The binder covers a patch of a glutaredoxin domain-containing protein from Saprolegniaceae where several helices and loops meet. This surface mixes aromatic and sulfur-containing side chains with charged groups and stretches of exposed backbone. The binder is a 92-residue miniprotein that faces it mainly with its third and fourth helices.

Target sequence: MMHSIALSRKVVAAACRRMHMEASSSDVTKSAVKELIGASQVVLFSKSYCQFSERVKELFEDMDIQSLTIELDDLDEGAHIQDALRDMTQQCTIPNVFINGKHIGGCESVMKLVKANKLMDTISGDEQAPAHHG

Starting binder sequence: NPNDTEEDKKKIKEALYLLKQQNAGSMVKGFIVMLELSNDQVERIWNILSYKFGPKDEYFQAFAEAVRKWLRTGNAKEAIKVFEKELKKVEQ

In silico complex, binder last:
Amino acid sequence: MMHSIALSRKVVAAACRRMHMEASSSDVTKSAVKELIGASQVVLFSKSYCQFSERVKELFEDMDIQSLTIELDDLDEGAHIQDALRDMTQQCTIPNVFINGKHIGGCESVMKLVKANKLMDTISGDEQAPAHHG
Amino acid sequence: NPNDTEEDKKKIKEALYLLKQQNAGSMVKGFIVMLELSNDQVERIWNILSYKFGPKDEYFQAFAEAVRKWLRTGNAKEAIKVFEKELKKVEQ
């Protein structure tokens, strides 16, 4: 379980268990969703049949960007997660993308960053080169 | 919503109404209206319709194929032709 994807999958499973046990509490759901948002540099809330989500996935794959992709239609807790995202971000749509814990937006927001050549800078933390700083 | 003009709000309502009718004539008209909107507005309309109908609805599947074409080409005329073709299959 040393790979970052495997660790992120464990975080997703734990968050879903907590939401399931406390299904009536919006504070628990928001707390769990915040954990998901922080589980990877790039987090994509998605649905498996969504053409706009598919477009974002294709873009990330083409650019060799690793994302934690959370398929809401595959989760019993999916509707609760989406409601929490709406409350937290004012975005009710899927895909819903976070980078370094910050809300980026949907498909069009991602495409605008690509078009401006800013997506990789956003992932790296607003520095072009060097990517590290103190 | 706060960034929608009053004209955009009218077009969003019209597109949603027409696309919900689930017949080829209305849906093609609704699709044409929808494509006059910004990409963010189209994405919002998609989310509403996908929630209402789900992935197994044949009219929604036709709509999905048209949106797929539009996302990859940016060409409204080609996407409309795909929509008309797919809707013909549904109503055959």

Every structure and every effect on binding described here is computed, and none is measured. Each mutant is made from, and compared with, the incumbent, meaning the best design so far. All mutations are in the binder.

## Mutant 1: N47Q

What happens when N47Q lengthens an amide side chain on helix 3?

Prediction: The mutation is predicted to impair binding, and the starting design remains the incumbent. N47 rests against target T93 and hydrogen-bonds to the backbone of target I94. The mutant cannot be placed reliably on the target, so its contacts are unknown. A backbone partner has little freedom to move, and glutamine's extra methylene may carry the amide past it.

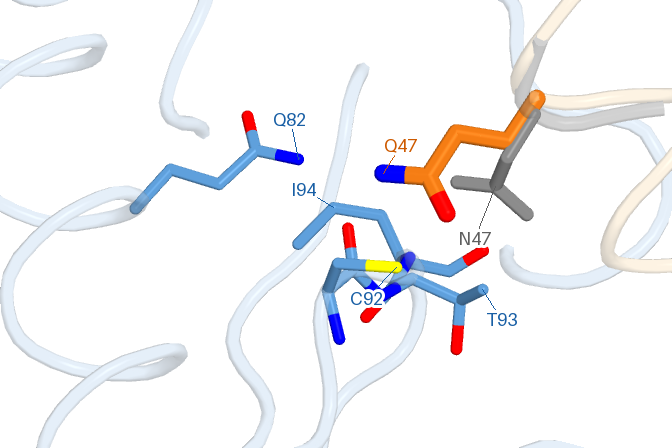
N47Q is overlaid on the incumbent's pose, with the old side chain in gray, the new one in orange and target Q82, C92, T93 and I94 in blue. Only one of the repeated predictions is pictured each time, with dashes for its possible hydrogen bonds; the text follows the consensus of the predictions, so the two can differ.

## Mutant 2: A64Y

How does the complex respond to A64Y, which puts an aromatic ring on helix 4?

Prediction: A64Y is expected to destabilize the complex, so alanine stays. A64 only grazes target Q51, and the tyrosine mutant has no dependable bound structure to compare. One possibility is that a large, rigid ring does not fit the space beside that glutamine.

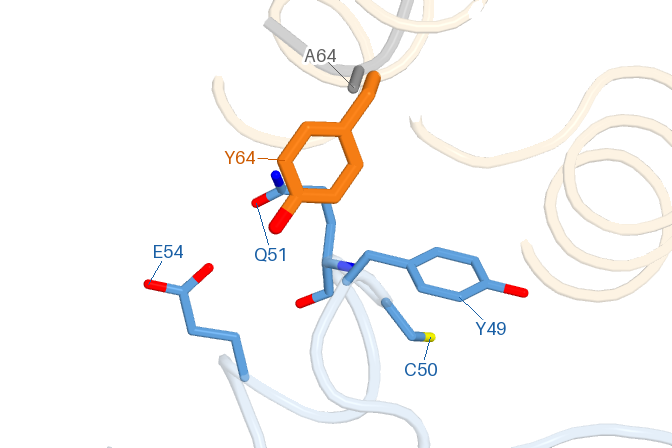
A64Y is superimposed on the incumbent's pose near target Y49, C50, Q51 and E54.

## Mutant 3: S50G

What follows from removing a small helix 3 side chain with S50G?

Prediction: Binding is predicted to be impaired, and the mutation is dropped. S50 makes only glancing contact with target Y49, and where the mutant sits is uncertain. So light a contact explains little. Glycine generally makes helices less stable, which could matter in a helix that supplies much of the interface.

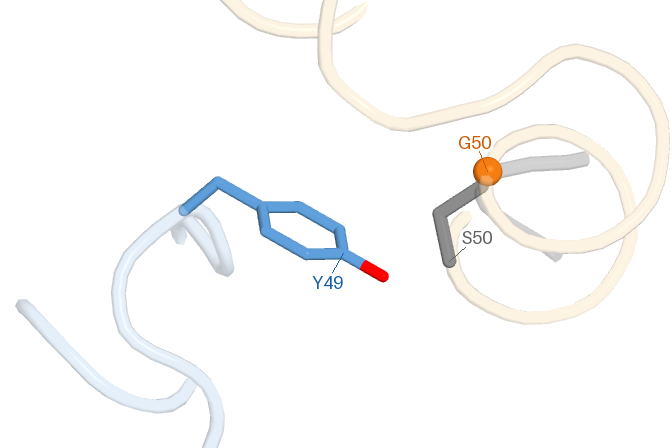
S50G is shown on the incumbent's pose beside target Y49.

## Mutant 4: D40R

What does reversing a charge on helix 3 with D40R do?

Prediction: The reversal is predicted to destabilize the complex, leaving the incumbent in place. D40 lies against target E108, so on charge alone arginine would seem the better partner. Yet the mutant settles into no trustworthy binding arrangement, and the known contacts do not explain the result. An opposite charge nearby is not enough to forecast a gain.

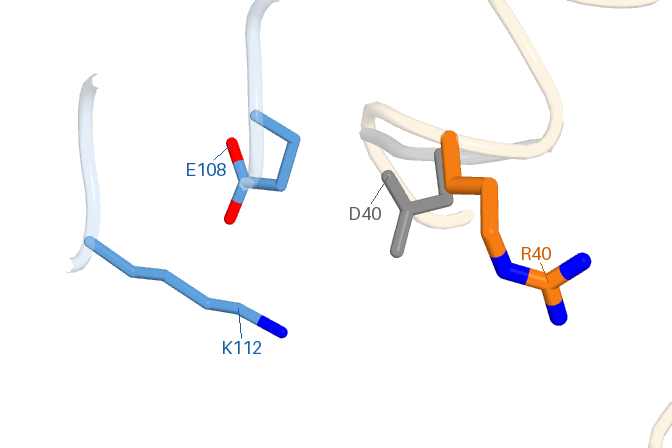
D40R is laid over the incumbent's pose with target E108 and K112.

## Mutant 5: V42Q

How does V42Q, from a branched nonpolar residue to a longer polar one on helix 3, affect binding?

Prediction: It is predicted to improve binding greatly, and this mutant becomes the incumbent. V42 scarcely reaches target F52, whereas Q42 lies against that aromatic side chain. The added reach probably helps, and glutamine also tends to suit a helix better than valine does.

The contacts around target E108 shift too. Binder N39 now hydrogen-bonds to its backbone instead of its side chain, and the backbone of binder D40 gains a hydrogen bond to E108, although the two acidic side chains draw close. Binder E43 loses its packing against target C107 and its bond to the E108 backbone. The gain may reflect this whole adjustment.

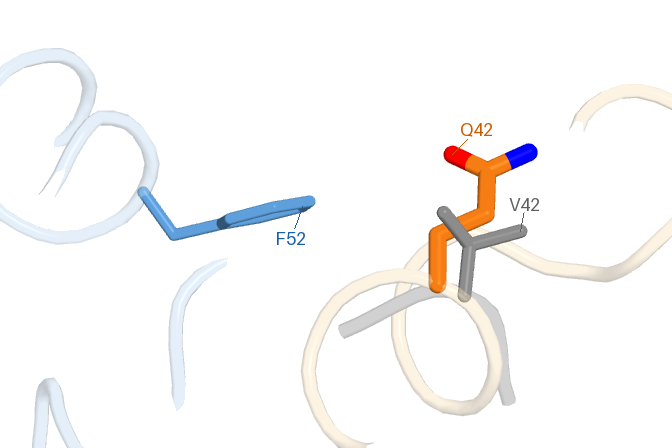
V42Q is shown next to target F52.

## Mutant 6: V67E

What is the effect of placing an acid on helix 4 with V67E?

Prediction: Severe destabilization of the complex is predicted, and valine is retained. V67 nestles against target Q51 and F52. No reliable structure emerges for the mutant complex, but a plausible cause is the cost of stripping water from a carboxylate to press it against a nonpolar ring.

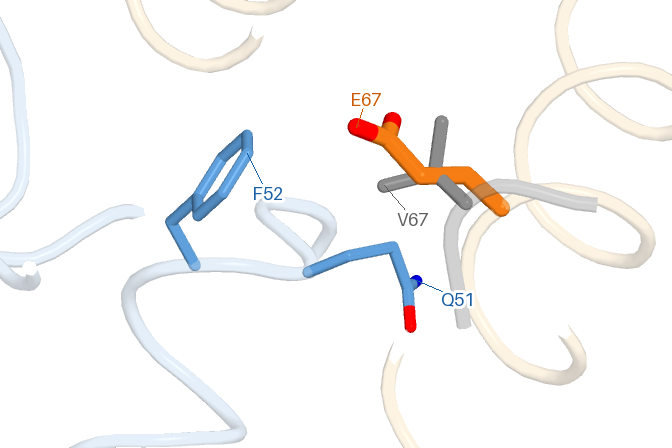
V67E appears with target Q51 and F52.

## Mutant 7: N39M

What comes of trading an amide for a thioether on helix 3 in N39M?

Prediction: The trade is predicted to stabilize the complex, so N39M joins V42Q in the incumbent. N39 touches target F52 and E108 and hydrogen-bonds to the E108 backbone. M39 gives up that bond, keeps both neighbors and extends to target C107 and M111. A flexible, nonpolar chain appears to suit this sulfur-rich patch well enough to outweigh the lost bond.

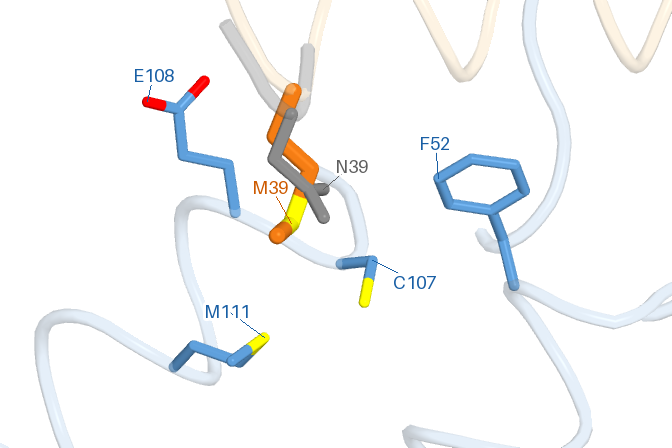
N39M is seen among target F52, C107, E108 and M111.

## Mutant 8: R72L

How does the design fare when R72L removes a positive charge from helix 4?

Prediction: R72L is computed to impair binding and is not carried forward. R72 forms a salt bridge with target E58, which leucine merely brushes. The backbone of binder L71 also loses its hydrogen bond to target R55. This part of the surface seems to call for a long, charged side chain.

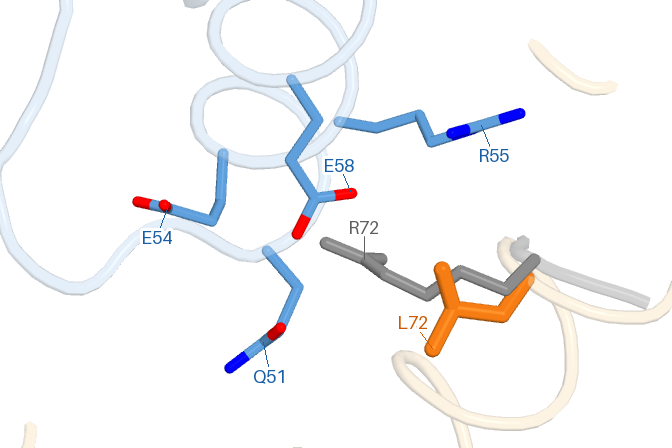
R72L is drawn with target Q51, E54, R55 and E58.

## Mutant 9: E43H

What if E43H replaces a helix 3 carboxylate with an imidazole ring?

Prediction: The complex is predicted to be strongly destabilized, so glutamate stays. E43 fits against target F52, T93, I94 and P95, with hydrogen bonds to T93 and the backbone of target C107. H43 keeps the F52 contact and bonds to the I94 backbone instead.

Other contacts disappear as well: binder D40 with target E108, binder Q42 with target F52, and binder R44 with target T93. Binder R72 also comes close to the like-charged target R55. These scattered changes suggest that accommodating the ring disturbs how the whole binder sits.

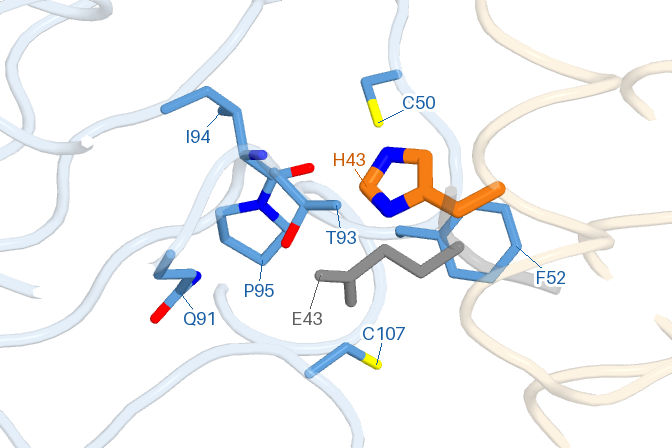
E43H is shown amid target residues including F52, T93, I94, P95 and C107.

## Mutant 10: A64L

What does a larger aliphatic side chain do on helix 4 in A64L?

Prediction: Predicted binding is essentially unchanged, and the incumbent keeps alanine. L64 reaches target Y49 and Q51, where alanine only skims Q51. Binder W46 gains contact with target Y49 and I94 and exchanges its packing against Q51 for a hydrogen bond. Meanwhile, binder E43 loses both its packing and its hydrogen bond with target T93. The gains and losses may cancel. Since leucine is tolerated, the trouble with tyrosine here may lie in its shape or still greater size.

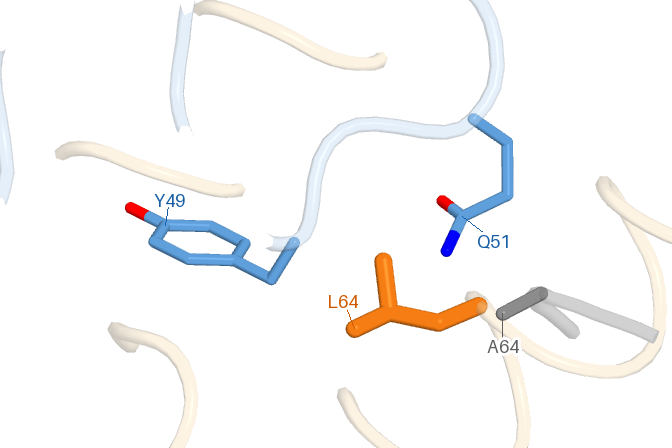
A64L is pictured beside target Y49 and Q51.

## Mutant 11: M39F

How does an aromatic residue compare with methionine in the helix 3 mutation M39F?

Prediction: Phenylalanine is predicted to impair binding sharply, and M39 remains. F39 still meets target E108 and M111 but loses methionine's contacts with target F52 and C107. Binder D40 and Q42 part from E108 and F52, respectively, and binder E43 loses its hydrogen bond to target T93, although binder R72 gains contact with target R55. Being nonpolar is apparently not enough, as methionine can bend along a surface that a flat ring may be unable to follow.

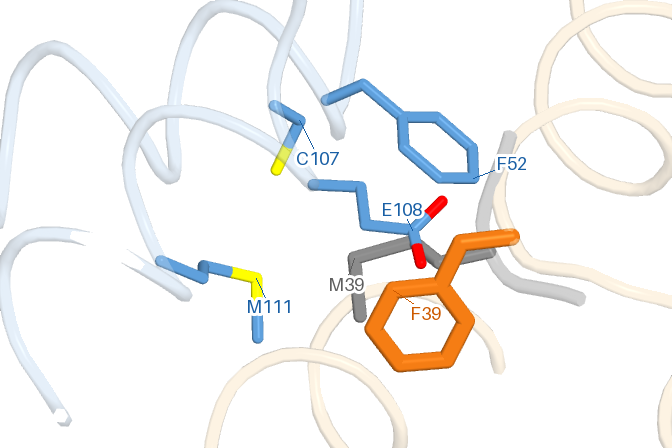
M39F is displayed with target F52, C107, E108 and M111.

## Mutant 12: M39K

What happens when M39K puts a flexible, positively charged chain at the same position?

Prediction: M39K is expected to destabilize the complex greatly and is set aside. Methionine spans target F52, C107, E108 and M111, while the lysine mutant's placement is too uncertain to describe. Lysine could in principle pair with E108, but the other neighbors are largely nonpolar and probably make a poor home for its charge.

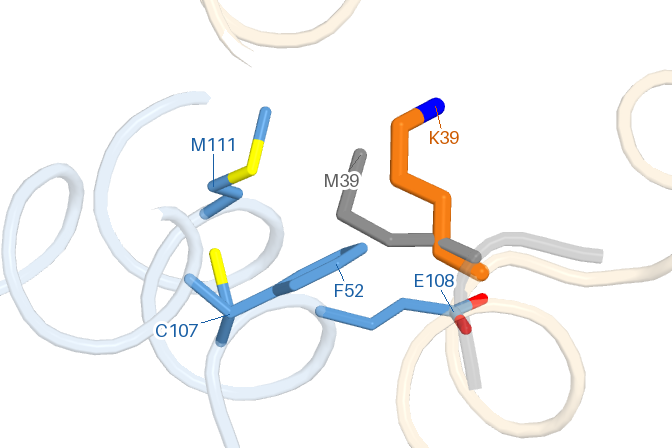
M39K is viewed alongside target F52, C107, E108 and M111.

## Mutant 13: E43N

What results from E43N, which puts a shorter, neutral amide on helix 3?

Prediction: The complex is predicted to be about as stable as before, and the incumbent keeps E43. Glutamate's broad fit and its hydrogen bonds to target T93 and C107 give way to contact with target F52 and a bond to the backbone of target I94. Histidine makes these same contacts with a far poorer outcome, so losing glutamate's charge or bonds cannot alone explain that result. The smaller asparagine may be tolerated because it leaves the surrounding interface intact.

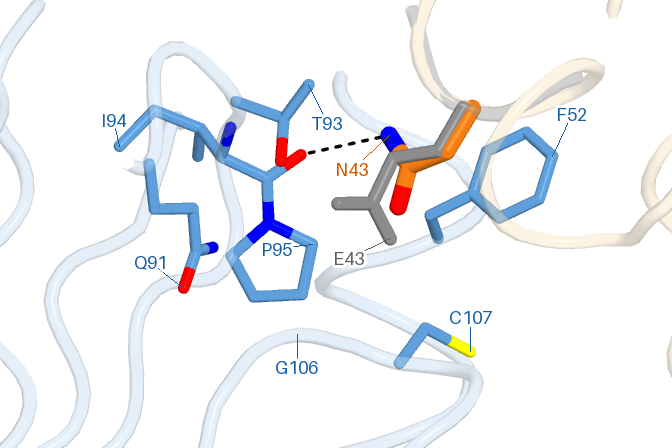
E43N appears among target residues including F52, T93, I94, P95 and C107.

## Mutant 14: Y51D

How does binding respond when Y51D swaps a helix 3 aromatic for a short acid?

Prediction: Binding is predicted to improve, and Y51D enters the incumbent alongside N39M and V42Q. Y51 has no consistent contact with the target, whereas D51 forms a salt bridge with target K47. Binder E43 loses its packing against target T93, but the new charge pair at a previously idle position seems to more than compensate.

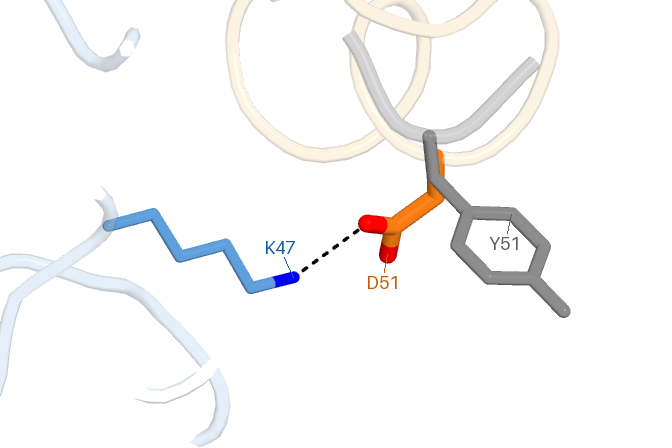
Y51D is shown with target K47.

## Mutant 15: W46M

What is the outcome of exchanging an indole for a slimmer chain on helix 3 with W46M?

Prediction: The exchange is predicted to destabilize the complex, so tryptophan is kept. Both residues lie against target C50, Q51 and F52. The mutant even adds contacts from binder E43, S50 and A64 to target T93, Y49 and Q51, respectively, so the pattern of contacts does not account for the loss. Tryptophan's broad, rigid face may cover the same residues more completely.

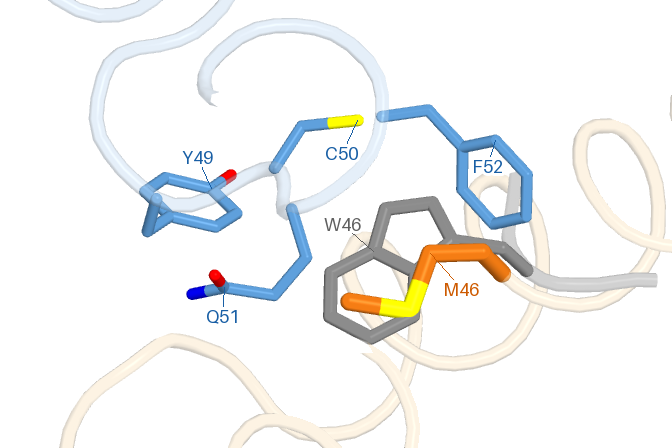
W46M is drawn near target Y49, C50, Q51 and F52.

## Mutant 16: R68K

What does R68K, one basic residue for another on helix 4, mean for binding?

Prediction: No appreciable change in binding is predicted, and the incumbent stands. R68 leans against target Q51, and K68 does likewise. Either long side chain appears able to supply this contact, with no evident need for arginine's guanidinium group.

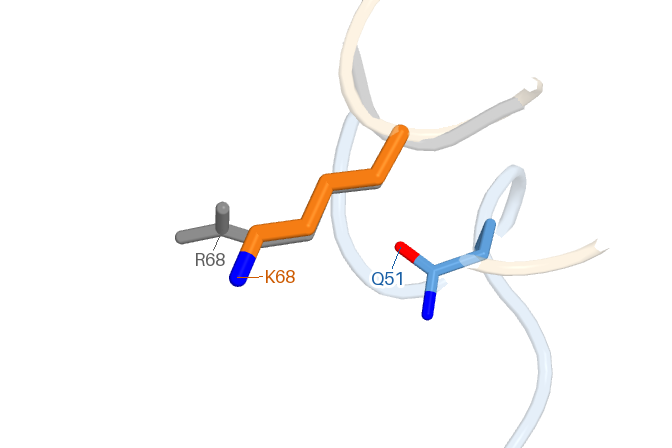
R68K is seen beside target Q51.

## What the target wants from a binder

The best design overall carries N39M, V42Q and Y51D. It is predicted to bind far better than the starting design, and its interface is modelled with confidence.

Final binder sequence: NPNDTEEDKKKIKEALYLLKQQNAGSMVKGFIVMLELSMDQQERIWNILSDKFGPKDEYFQAFAEAVRKWLRTGNAKEAIKVFEKELKKVEQ

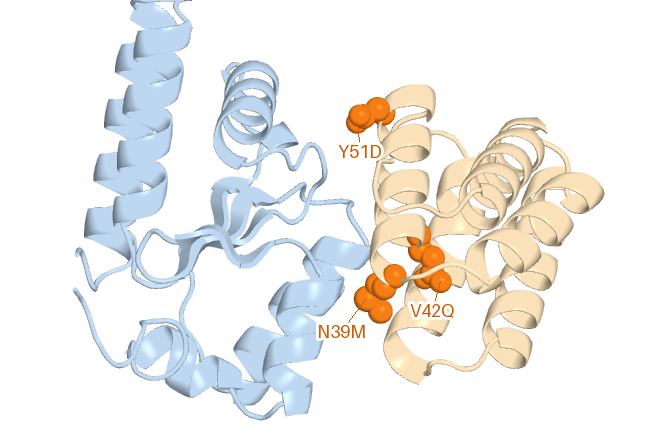
The whole final complex shows the target in pale blue and the binder in pale orange, with the side chains from N39M, V42Q and Y51D as orange spheres.

The predictions favor a binder that surrounds target F52, here with M39, Q42, E43 and W46 from helix 3 and V67 and L71 from helix 4. Among the residues tried, binder position 39 does best with flexible, nonpolar methionine, which also reaches target C107 and M111. Position 42 favors the reach of glutamine, position 46 the broad ring of tryptophan, and position 67 nonpolar valine over an acid.

Around that center, the predictions favor well-placed polar groups: asparagine at binder position 47 for the backbone of target I94, an acid at 51 for target K47, and arginine at 72 for target E58. There is some latitude at binder position 43 (glutamate or asparagine), 64 (alanine or leucine) and 68 (arginine or lysine).

They argue against lysine at binder position 39 or glutamate at 67, both beside target F52, and against the aromatic rings tried at 39, 43 and 64. Glycine at 50 and a longer amide at 47 are also disfavored, as is arginine at 40, despite the acidic target residue next to it.